The target is the UPF0225 protein CMN27_03935 from Gammaproteobacteria.

Target sequence: MGDPNGVPRLRACPIRATISDPCSIAFPDVNCPCQSGAPYDDCCAPYHRGTSAPTPEALMRARYSAYALGDAAYVKASWHPDTRPHTLDLPADDRWLGLDVISSDAQADTGHVHFRAICRDDDGFAMLEERSRFLRERGQWFYLDGDHAVRALKPGRNDPCPCNSGRKFKKCCAA

Starting minibinder sequence: SYNFNMEFKPEFMQDPEYRKLAQKYQRLARKYNKLMKKVAKKGPENMTIEEKQEEQQLQFDLFQTTFKILQRERRLEKMQ

Predicted complex (target, then binder):
């Protein structure tokens, strides 16, 4: 049985297998990619499987998880039809390491989320900061658009790691 | 609006991949600016659905291109 939301079952190796098998320890992070602290199956997976997200923040976290998992279909389906791009090419080698939801609100059928997200490749880090707008139509929240800024991060070896582990960069993502 | 006014590093313009990315960014930014001038003339309340979709497509493509430019800059710095 496959995950209908595009979460890889790791093709040959489930994440939650035993700890002695190299396949079973290849993915030590058991939490949802959106960094809520909950397991994926208890956080974003129901939304990827078709349950409507109840709030703008829940939708934003589900969209973030979909980006991290490469689920372009969910990202497009959750985009409001009036603003939805025709194509979305999600880079295979980007890793989304951190999400900090700064604020969120909903008022009647409009909503807002302010967040910062950290993306890494083999060479460095970038931060996206966004103030996103959402609309609810027929009981369902959609992403509308947002105000974005992107900048590079250049952590020093002794700086706090951008992934928010609480460790120095040299002992965490630079190790 | 968004600041799609990236400054490219002249010392990296000899790299063919960096040049391709910079040229792609510039083409997308010109398309974005042309669309926004049209929207400013007619008023944003008069945007068609196609124009709203195009705006989001260009923003998405510009952000993705920005990520790739930053990645390439870091790699070129490491090769020095």
């Amino acid at each position: 049985m496959g995950d209908p939301n595009g979460v890889p079952r790791l093709r040959a190796c489930p994440i939650r297998a035993t700890i002695s098998d190299p396949c079973s320890i290849a993915f030590p992070d058991v939490n949802c990619p959106c960094q809520s602290g909950a397991p994926y199956d208890d956080c974003c997976a129901p939304y990827h499987r078709g349950t409507s997200a109840p709030t703008p923040e829940a939708l934003m976290r589900a969209r973030y998880s979909a980006y991290a998992l490469g689920d372009a279909a969910y990202v497009k389906a959750s985009w409001h039809p009036d603003t939805r791009p025709h194509t979305l090419d999600l880079p295979a080698d980007d890793r989304w390491l951190g999400l900090d939801v700064i604020s969120s609100d909903a008022q009647a059928d409009t909503g807002h989320v302010h967040f910062r997200a950290i993306c890494r490749d083999d060479d460095g880090f970038a931060m996206l900061e966004e103030r996103s707008r959402f609309l609810r139509e027929r009981g369902q929240w959609f992403y509308l658009d947002g105000d974005h800024a992107v900048r590079a991060l250049k952590p020093g070896r002794n700086d706090p790691c951008p992934c928010n582990s609480g460790r120095k960069f040299k002992k965490c993502c630079a190790a | 609006s968004y600041n799609f006014n990236m400054e490219f590093k002249p010392e990296f313009m000899q790299d063919p991949e960096y040049r391709k990315l910079a040229q792609k960014y510039q083409r997308l930014a010109r398309k974005y600016n042309k669309l926004m001038k049209k929207v400013a003339k007619k008023g944003p309340e008069n945007m068609t659905i196609e124009e709203k979709q195009e705006e989001q497509q260009l923003q998405f493509d510009l952000f993705q291109t920005t990520f790739k430019i930053l990645q390439r800059e870091r790699r070129l710095e490491k090769m020095q």

All structures and changes in binding described here are computed, not measured.

## Variant 1: position 53

The starting binder is the first incumbent, the design to beat. We mutate its glutamine 53 to histidine. Gln53, in helix 2, hydrogen-bonds to the backbone of target Pro81 and rests against Thr83 and Arg84.

Histidine at 53 — predicted call: far worse. No reliable bound arrangement emerges. Perhaps the rigid ring cannot fit this target loop as glutamine does. The incumbent stays.

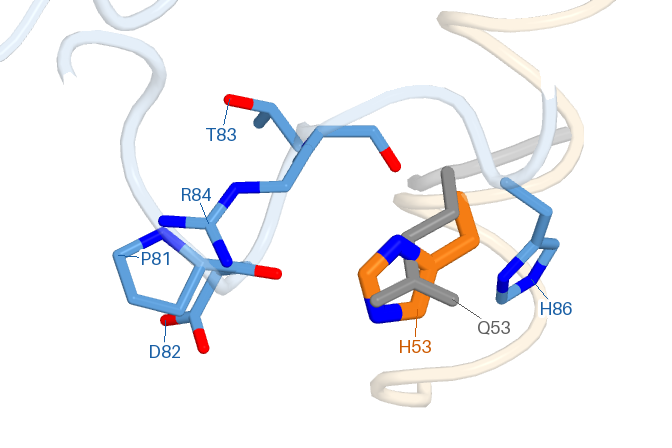
Glutamine 53 (gray) to histidine (orange), with target Pro81, Thr83 and Arg84 (blue). These views use one predicted model apiece and draw its polar contacts as dashes; the discussion ignores those that don't recur across predictions.

## Variant 2: positions 55 and 67

Two mutations come together: glutamate 55 to lysine and phenylalanine 67 to leucine. Glu55 has no lasting target contact, while Phe67 lies against target Trp96, Ala126 and Val150.

The modelled complex is likely far tighter than with the incumbent, and both mutations are kept. Lys55 also lacks a steady partner, and Leu67 only grazes the old patch. Binder Phe63 gains target Trp96 and Leu128, while binder Tyr2 loses its backbone hydrogen bonds. The smaller leucine may let Phe63 settle in, but neither mutation can be credited alone.

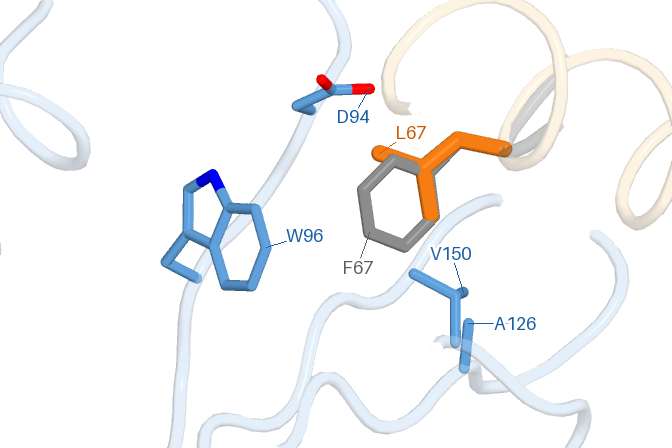
Phenylalanine 67 to leucine, with target Trp96, Ala126 and Val150.

## Variant 3: position 2

Next is tyrosine 2 to glutamine. In the incumbent, this loop residue has no stable hold on the target.

The prediction suggests that this variant binds more strongly, and it becomes the incumbent. Gln2 meets target Asp147 and hydrogen-bonds to the backbone and side chain of His148. Binder Phe4 and Phe63 also reach His148, and binder Gln59 bonds to the backbone of target Gly146. A slim amide seems to suit this strand's exposed polar groups.

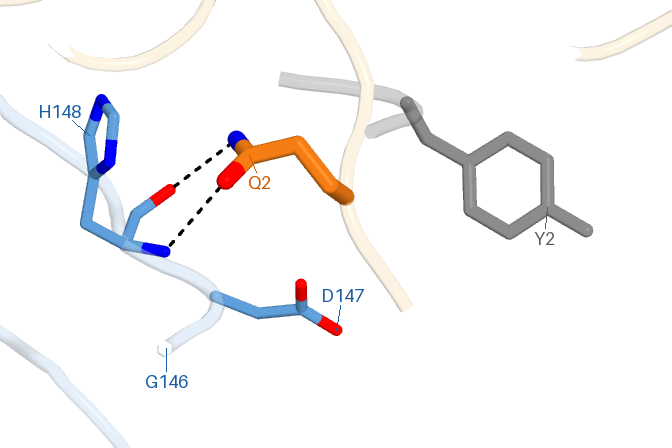
Tyrosine 2 to glutamine, with target Gly146, Asp147 and His148.

## Variant 4: position 59

We change glutamine 59 to lysine, at the residue now bonded to the backbone of target Gly146.

Lysine at 59 — predicted call: no difference. Lys59 keeps that bond and adds salt bridges to target Asp145 and Asp147. The cost of stripping water from the charges may cancel their attraction. Gln59 stays.

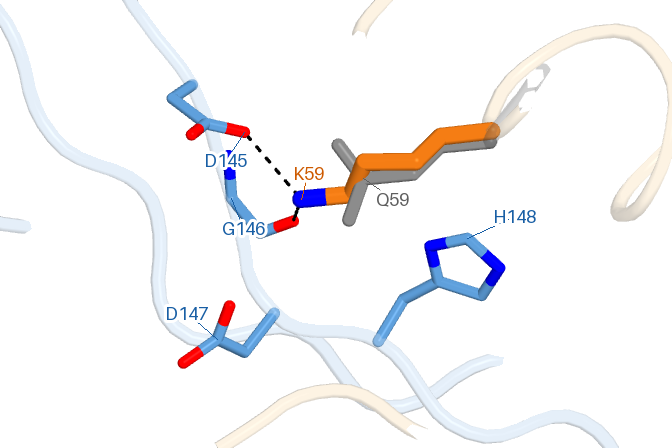
Glutamine 59 to lysine, with target Asp145, Gly146 and Asp147.

## Variant 5: position 74

The mutation is arginine 74 to tyrosine. Arg74 pairs with target Asp121, lies along Asp123, Gly124 and Phe125, and hydrogen-bonds to the Phe125 backbone.

The computed complex is likely no different in strength, so Arg74 remains. Tyr74 touches only Gly124 and Phe125. Gains elsewhere, including a salt bridge from binder Lys68 to target Asp93, may offset the losses.

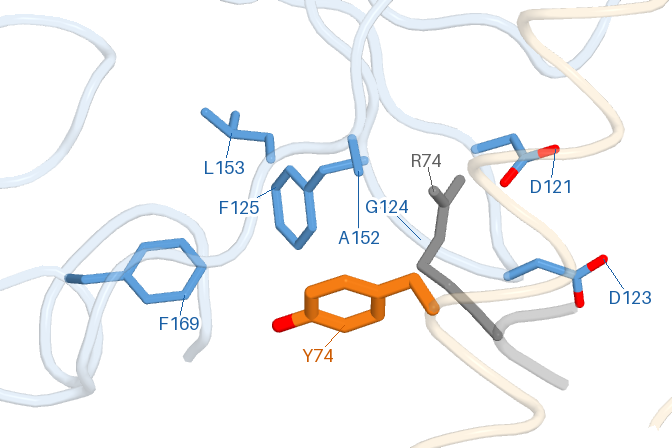
Arginine 74 to tyrosine, with target Asp121, Gly124 and Phe125.

## Variant 6: position 56

Now consider glutamine 56 to asparagine. Gln56 nestles among target Trp79, Thr83, Pro85 and Asp145.

In the model, this variant seems to bind about as strongly as the incumbent, which stays. Asn56 keeps the same neighbours and hydrogen-bonds to the Thr83 backbone. Apparently either amide fits.

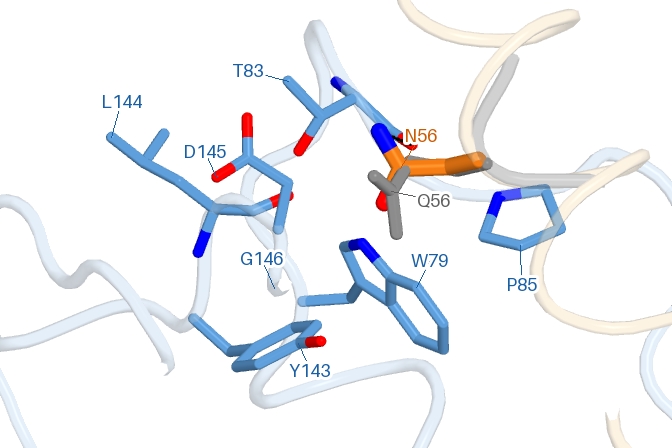
Glutamine 56 to asparagine, with target Trp79, Thr83, Pro85 and Asp145.

## Variant 7: position 70

We mutate leucine 70 to isoleucine. Leu70 leans on Arg151 and Ala152 in a target strand.

Isoleucine at 70 — predicted call: no difference. Ile70 also reaches target Ala126 and Val150, while binder Arg74 loses its bridge to target Asp121. Preserving a hydrophobic side chain of this size may be what counts. Leu70 stays.

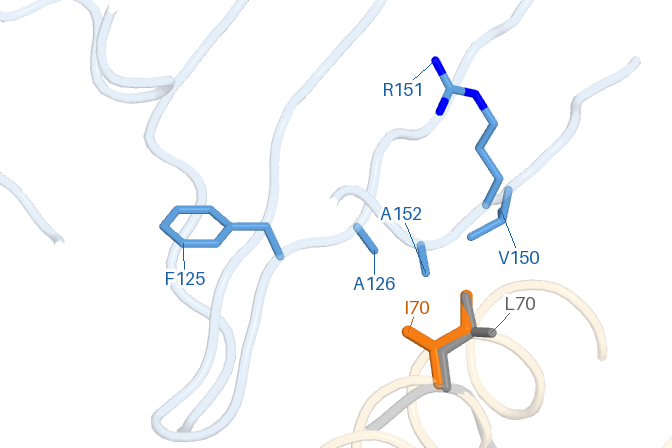
Leucine 70 to isoleucine, with target Ala126, Val150, Arg151 and Ala152.

## Variant 8: position 70

At the same site, against target Arg151 and Ala152, comes leucine 70 to lysine.

The complex is expected to be far looser, and the incumbent stands. Lys70 touches target Val150, Arg151 and Ala152, but the binder's N-terminal loop loses contacts with target His148. A positive charge among nonpolar side chains and beside an arginine is probably costly.

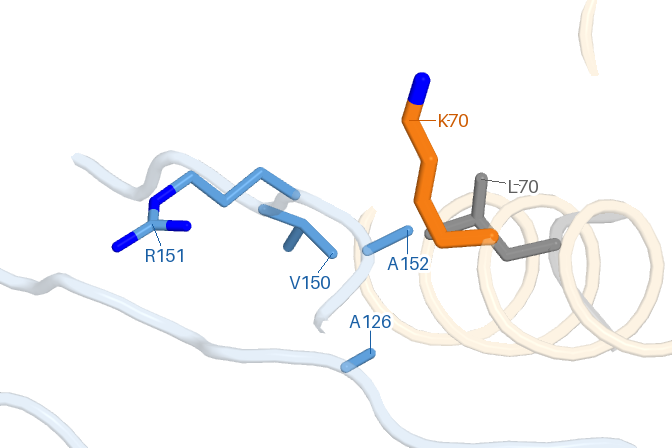
Leucine 70 to lysine, with target Val150, Arg151 and Ala152.

## Variant 9: position 64

Here we change glutamine 64 to valine. Gln64 sits against target Pro91.

This variant appears, by computation, to bind more strongly, and it becomes the incumbent. Val64 merely brushes target Asp89 and Pro91, yet binder Phe60 gains Asp89, binder Leu67 gains Pro91, and binder Gln59 bonds to target Asp147. The shorter side chain may let its neighbours approach the target loop.

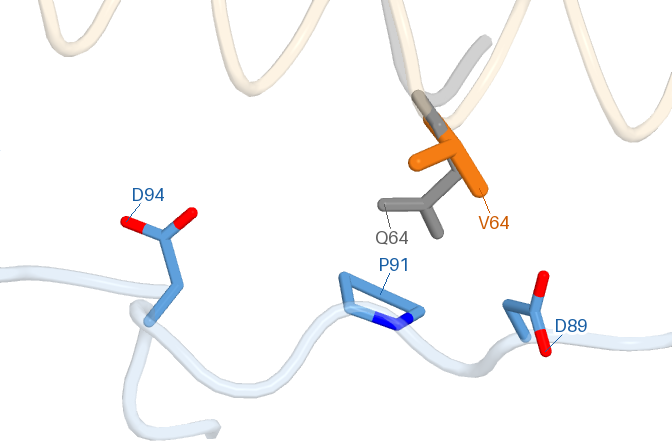
Glutamine 64 to valine, with target Asp89, Pro91 and Asp94.

## Variant 10: position 60

The mutation is phenylalanine 60 to valine. The ring contacts target Tyr67, Leu88, Asp89 and Leu90.

Valine at 60 — predicted call: worse. Of those partners Val60 keeps only Leu88, though it picks up target Trp79 and Pro85. It is probably too small to fill the ring's space. Phe60 stays.

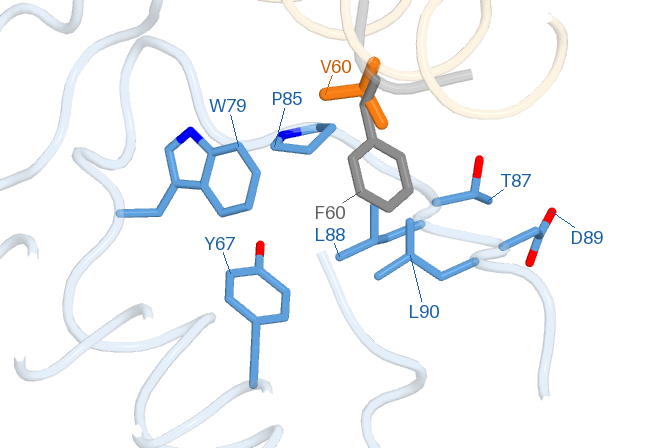
Phenylalanine 60 to valine, with target Tyr67, Trp79, Leu88 and Leu90.

## Variant 11: position 4

Next comes phenylalanine 4 to glutamine. Phe4, in the binder's loop, rests on target His148.

The variant seems to bind less strongly in the prediction and is dropped. Gln4 finds no steady partner, and binder Gln2 and Gln59 lose their bonds to the target backbone. The ring may brace this whole region.

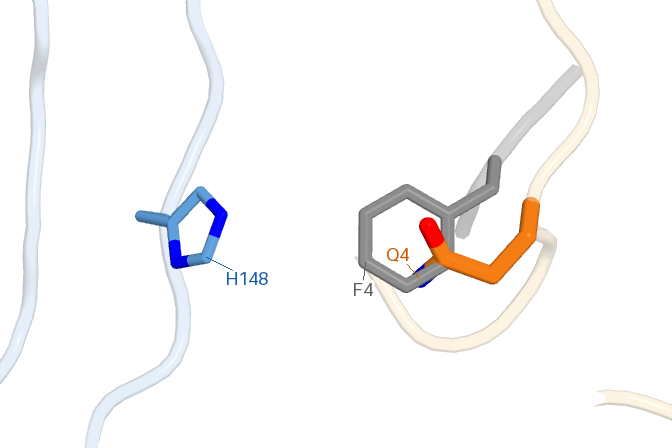
Phenylalanine 4 to glutamine, with target His148.

## Variant 12: position 70

We apply leucine 70 to lysine to the incumbent carrying Val64. Leu70 still contacts target Arg151 and Ala152.

The predicted complex is likely far looser, so leucine remains. The binder cannot be placed with confidence, leaving no contacts to inspect. As in variant 8, the patch seems to reject a positive charge.

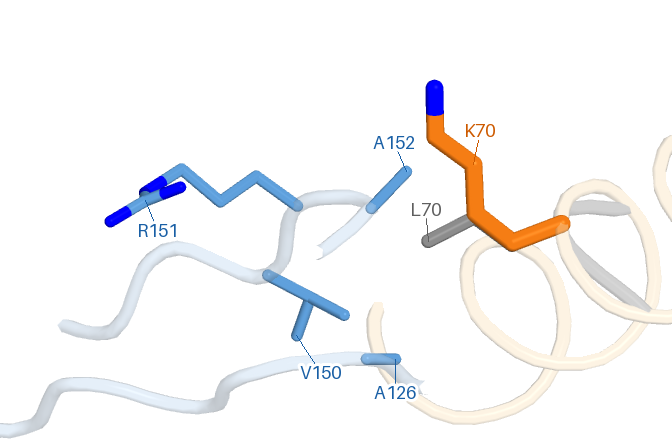
Leucine 70 to lysine, overlaid on the earlier design's pose, with target Val150, Arg151 and Ala152.

## Variant 13: positions 2 and 77

This variant combines glutamine 2 to tyrosine with glutamate 77 to aspartate. Gln2 touches target Asp147 and bonds to the His148 backbone; Glu77 forms a salt bridge with target Lys154.

The pair — predicted call: worse. Tyr2 bonds to the His148 side chain instead of its backbone, binder Phe4 loses that histidine, and the shorter Asp77 hardly reaches Lys154. Either mutation could be responsible, and neither is kept.

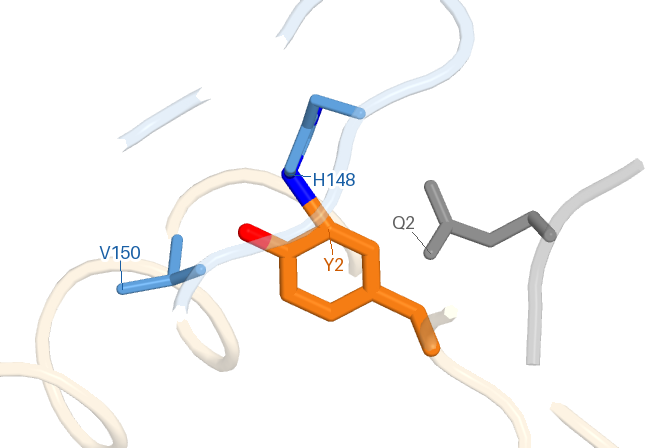
Glutamine 2 to tyrosine, with the old binder overlaid on the new pose, beside target His148 and Val150.

## Variant 14: positions 2 and 65

We pair glutamine 2 to phenylalanine with threonine 65 to glutamine. Gln2 holds target Asp147 and His148, whereas Thr65 has no regular target partner.

The modelled complex is likely looser, and the incumbent stays. Gln65 likewise has no steady contact. Phe2 lies on His148 without a hydrogen bond, while binder Phe4 and Gln59 lose their hold on that strand. Losing the amide at position 2 is a plausible cause, though it is not isolated here.

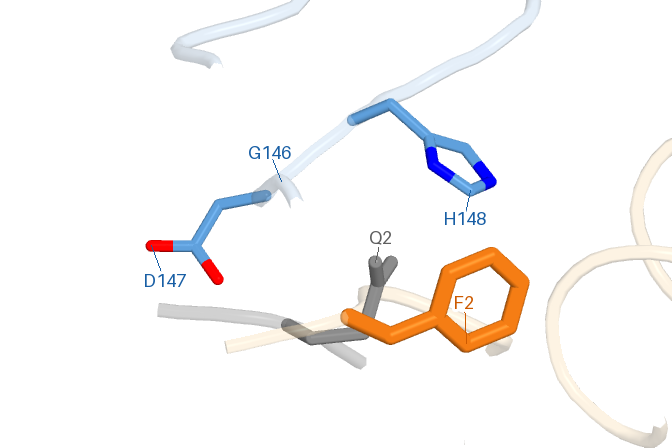
Glutamine 2 to phenylalanine, with target Gly146, Asp147 and His148.

## Variant 15: positions 53 and 63

The mutations are glutamine 53 to glutamate and phenylalanine 63 to methionine. Gln53 bonds to the backbone of target Pro81 and touches Thr83. Phe63 sits among target Pro91, Trp96, Leu128, His148 and Val150.

Predicted binding seems about as strong as the incumbent's, and neither mutation is kept. Glu53 retains only Thr83, and Met63 only Leu128 and His148. Binder Leu67 takes up Trp96 and Val150, which may compensate.

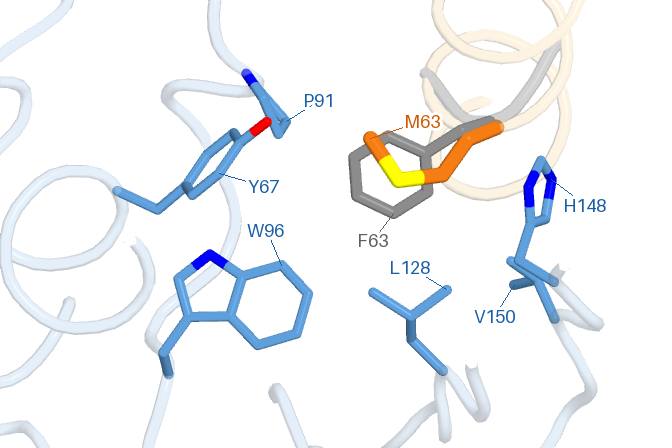
Phenylalanine 63 to methionine, with target Trp96, Leu128, His148 and Val150.

## Variant 16: positions 56 and 60

Now glutamine 56 to phenylalanine accompanies phenylalanine 60 to asparagine. Gln56 contacts target Trp79, Thr83, Pro85 and Asp145; Phe60 contacts target Tyr67 and Leu88 through Leu90.

The pair — predicted call: far worse. The incumbent stays, and no dependable structure is available to explain the drop. Losing the ring at 60 probably hurts, as in variant 10, and bulk at 56 may add crowding.

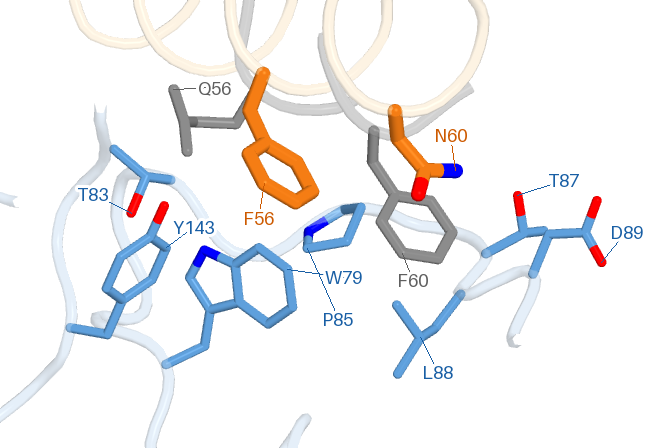
Glutamine 56 to phenylalanine and phenylalanine 60 to asparagine, with target Trp79, Pro85 and Leu88.

## Variant 17: position 71

We mutate glutamine 71 to tyrosine. Gln71 only skims target Asp93, Asp94 and Asp121.

The complex is expected to be about as tight as before, so Gln71 stays. Tyr71 hydrogen-bonds to target Asp94 and spreads over Arg120, Asp121, Gly124 and Phe125. Binder Arg74, however, loses its salt bridges to both of those aspartates, suggesting an even trade.

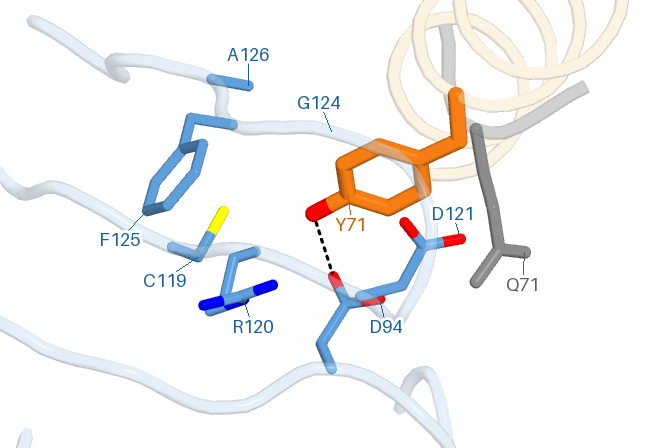
Glutamine 71 to tyrosine, with target Asp94, Arg120, Asp121 and Phe125.

## What the predictions favor

The best design overall is variant 9, predicted to bind far better than the start. It carries tyrosine 2 to glutamine, glutamate 55 to lysine, glutamine 64 to valine and phenylalanine 67 to leucine.

Final sequence: SQNFNMEFKPEFMQDPEYRKLAQKYQRLARKYNKLMKKVAKKGPENMTIEEKQEKQQLQFDLFVTTLKILQRERRLEKMQ

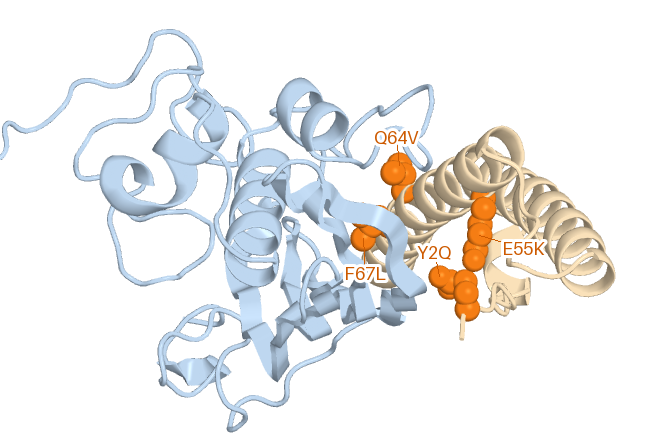
The final complex, with the target pale blue, the binder pale orange and side chains that differ from the start as orange spheres.

The predictions favor a hydrophobic face on binder helix 2: a large ring at 60 against target Leu88 and Leu90, a sizeable nonpolar residue at 63 near target Leu128, and leucine or isoleucine at 70 against target Arg151 and Ala152. Between these, compact side chains appear useful, with valine at 64 and leucine at 67, the latter tested only alongside Lys55. In the binder's loop, they favor Gln2 bonded to the backbone of target His148, with Phe4 resting on that residue.

Polar binder residues flank this core. Position 56 accepts either amide, and Gln53 and the untested Gln57 bond to the backbone of a target loop. Extra salt bridges at 59, or tyrosine at 71 or 74, bring no predicted gain. The predictions argue most strongly against lysine at 70, histidine at 53 and the pairing of Phe56 with Asn60, and also against aromatic residues at 2 and removal of the rings at 4 or 60.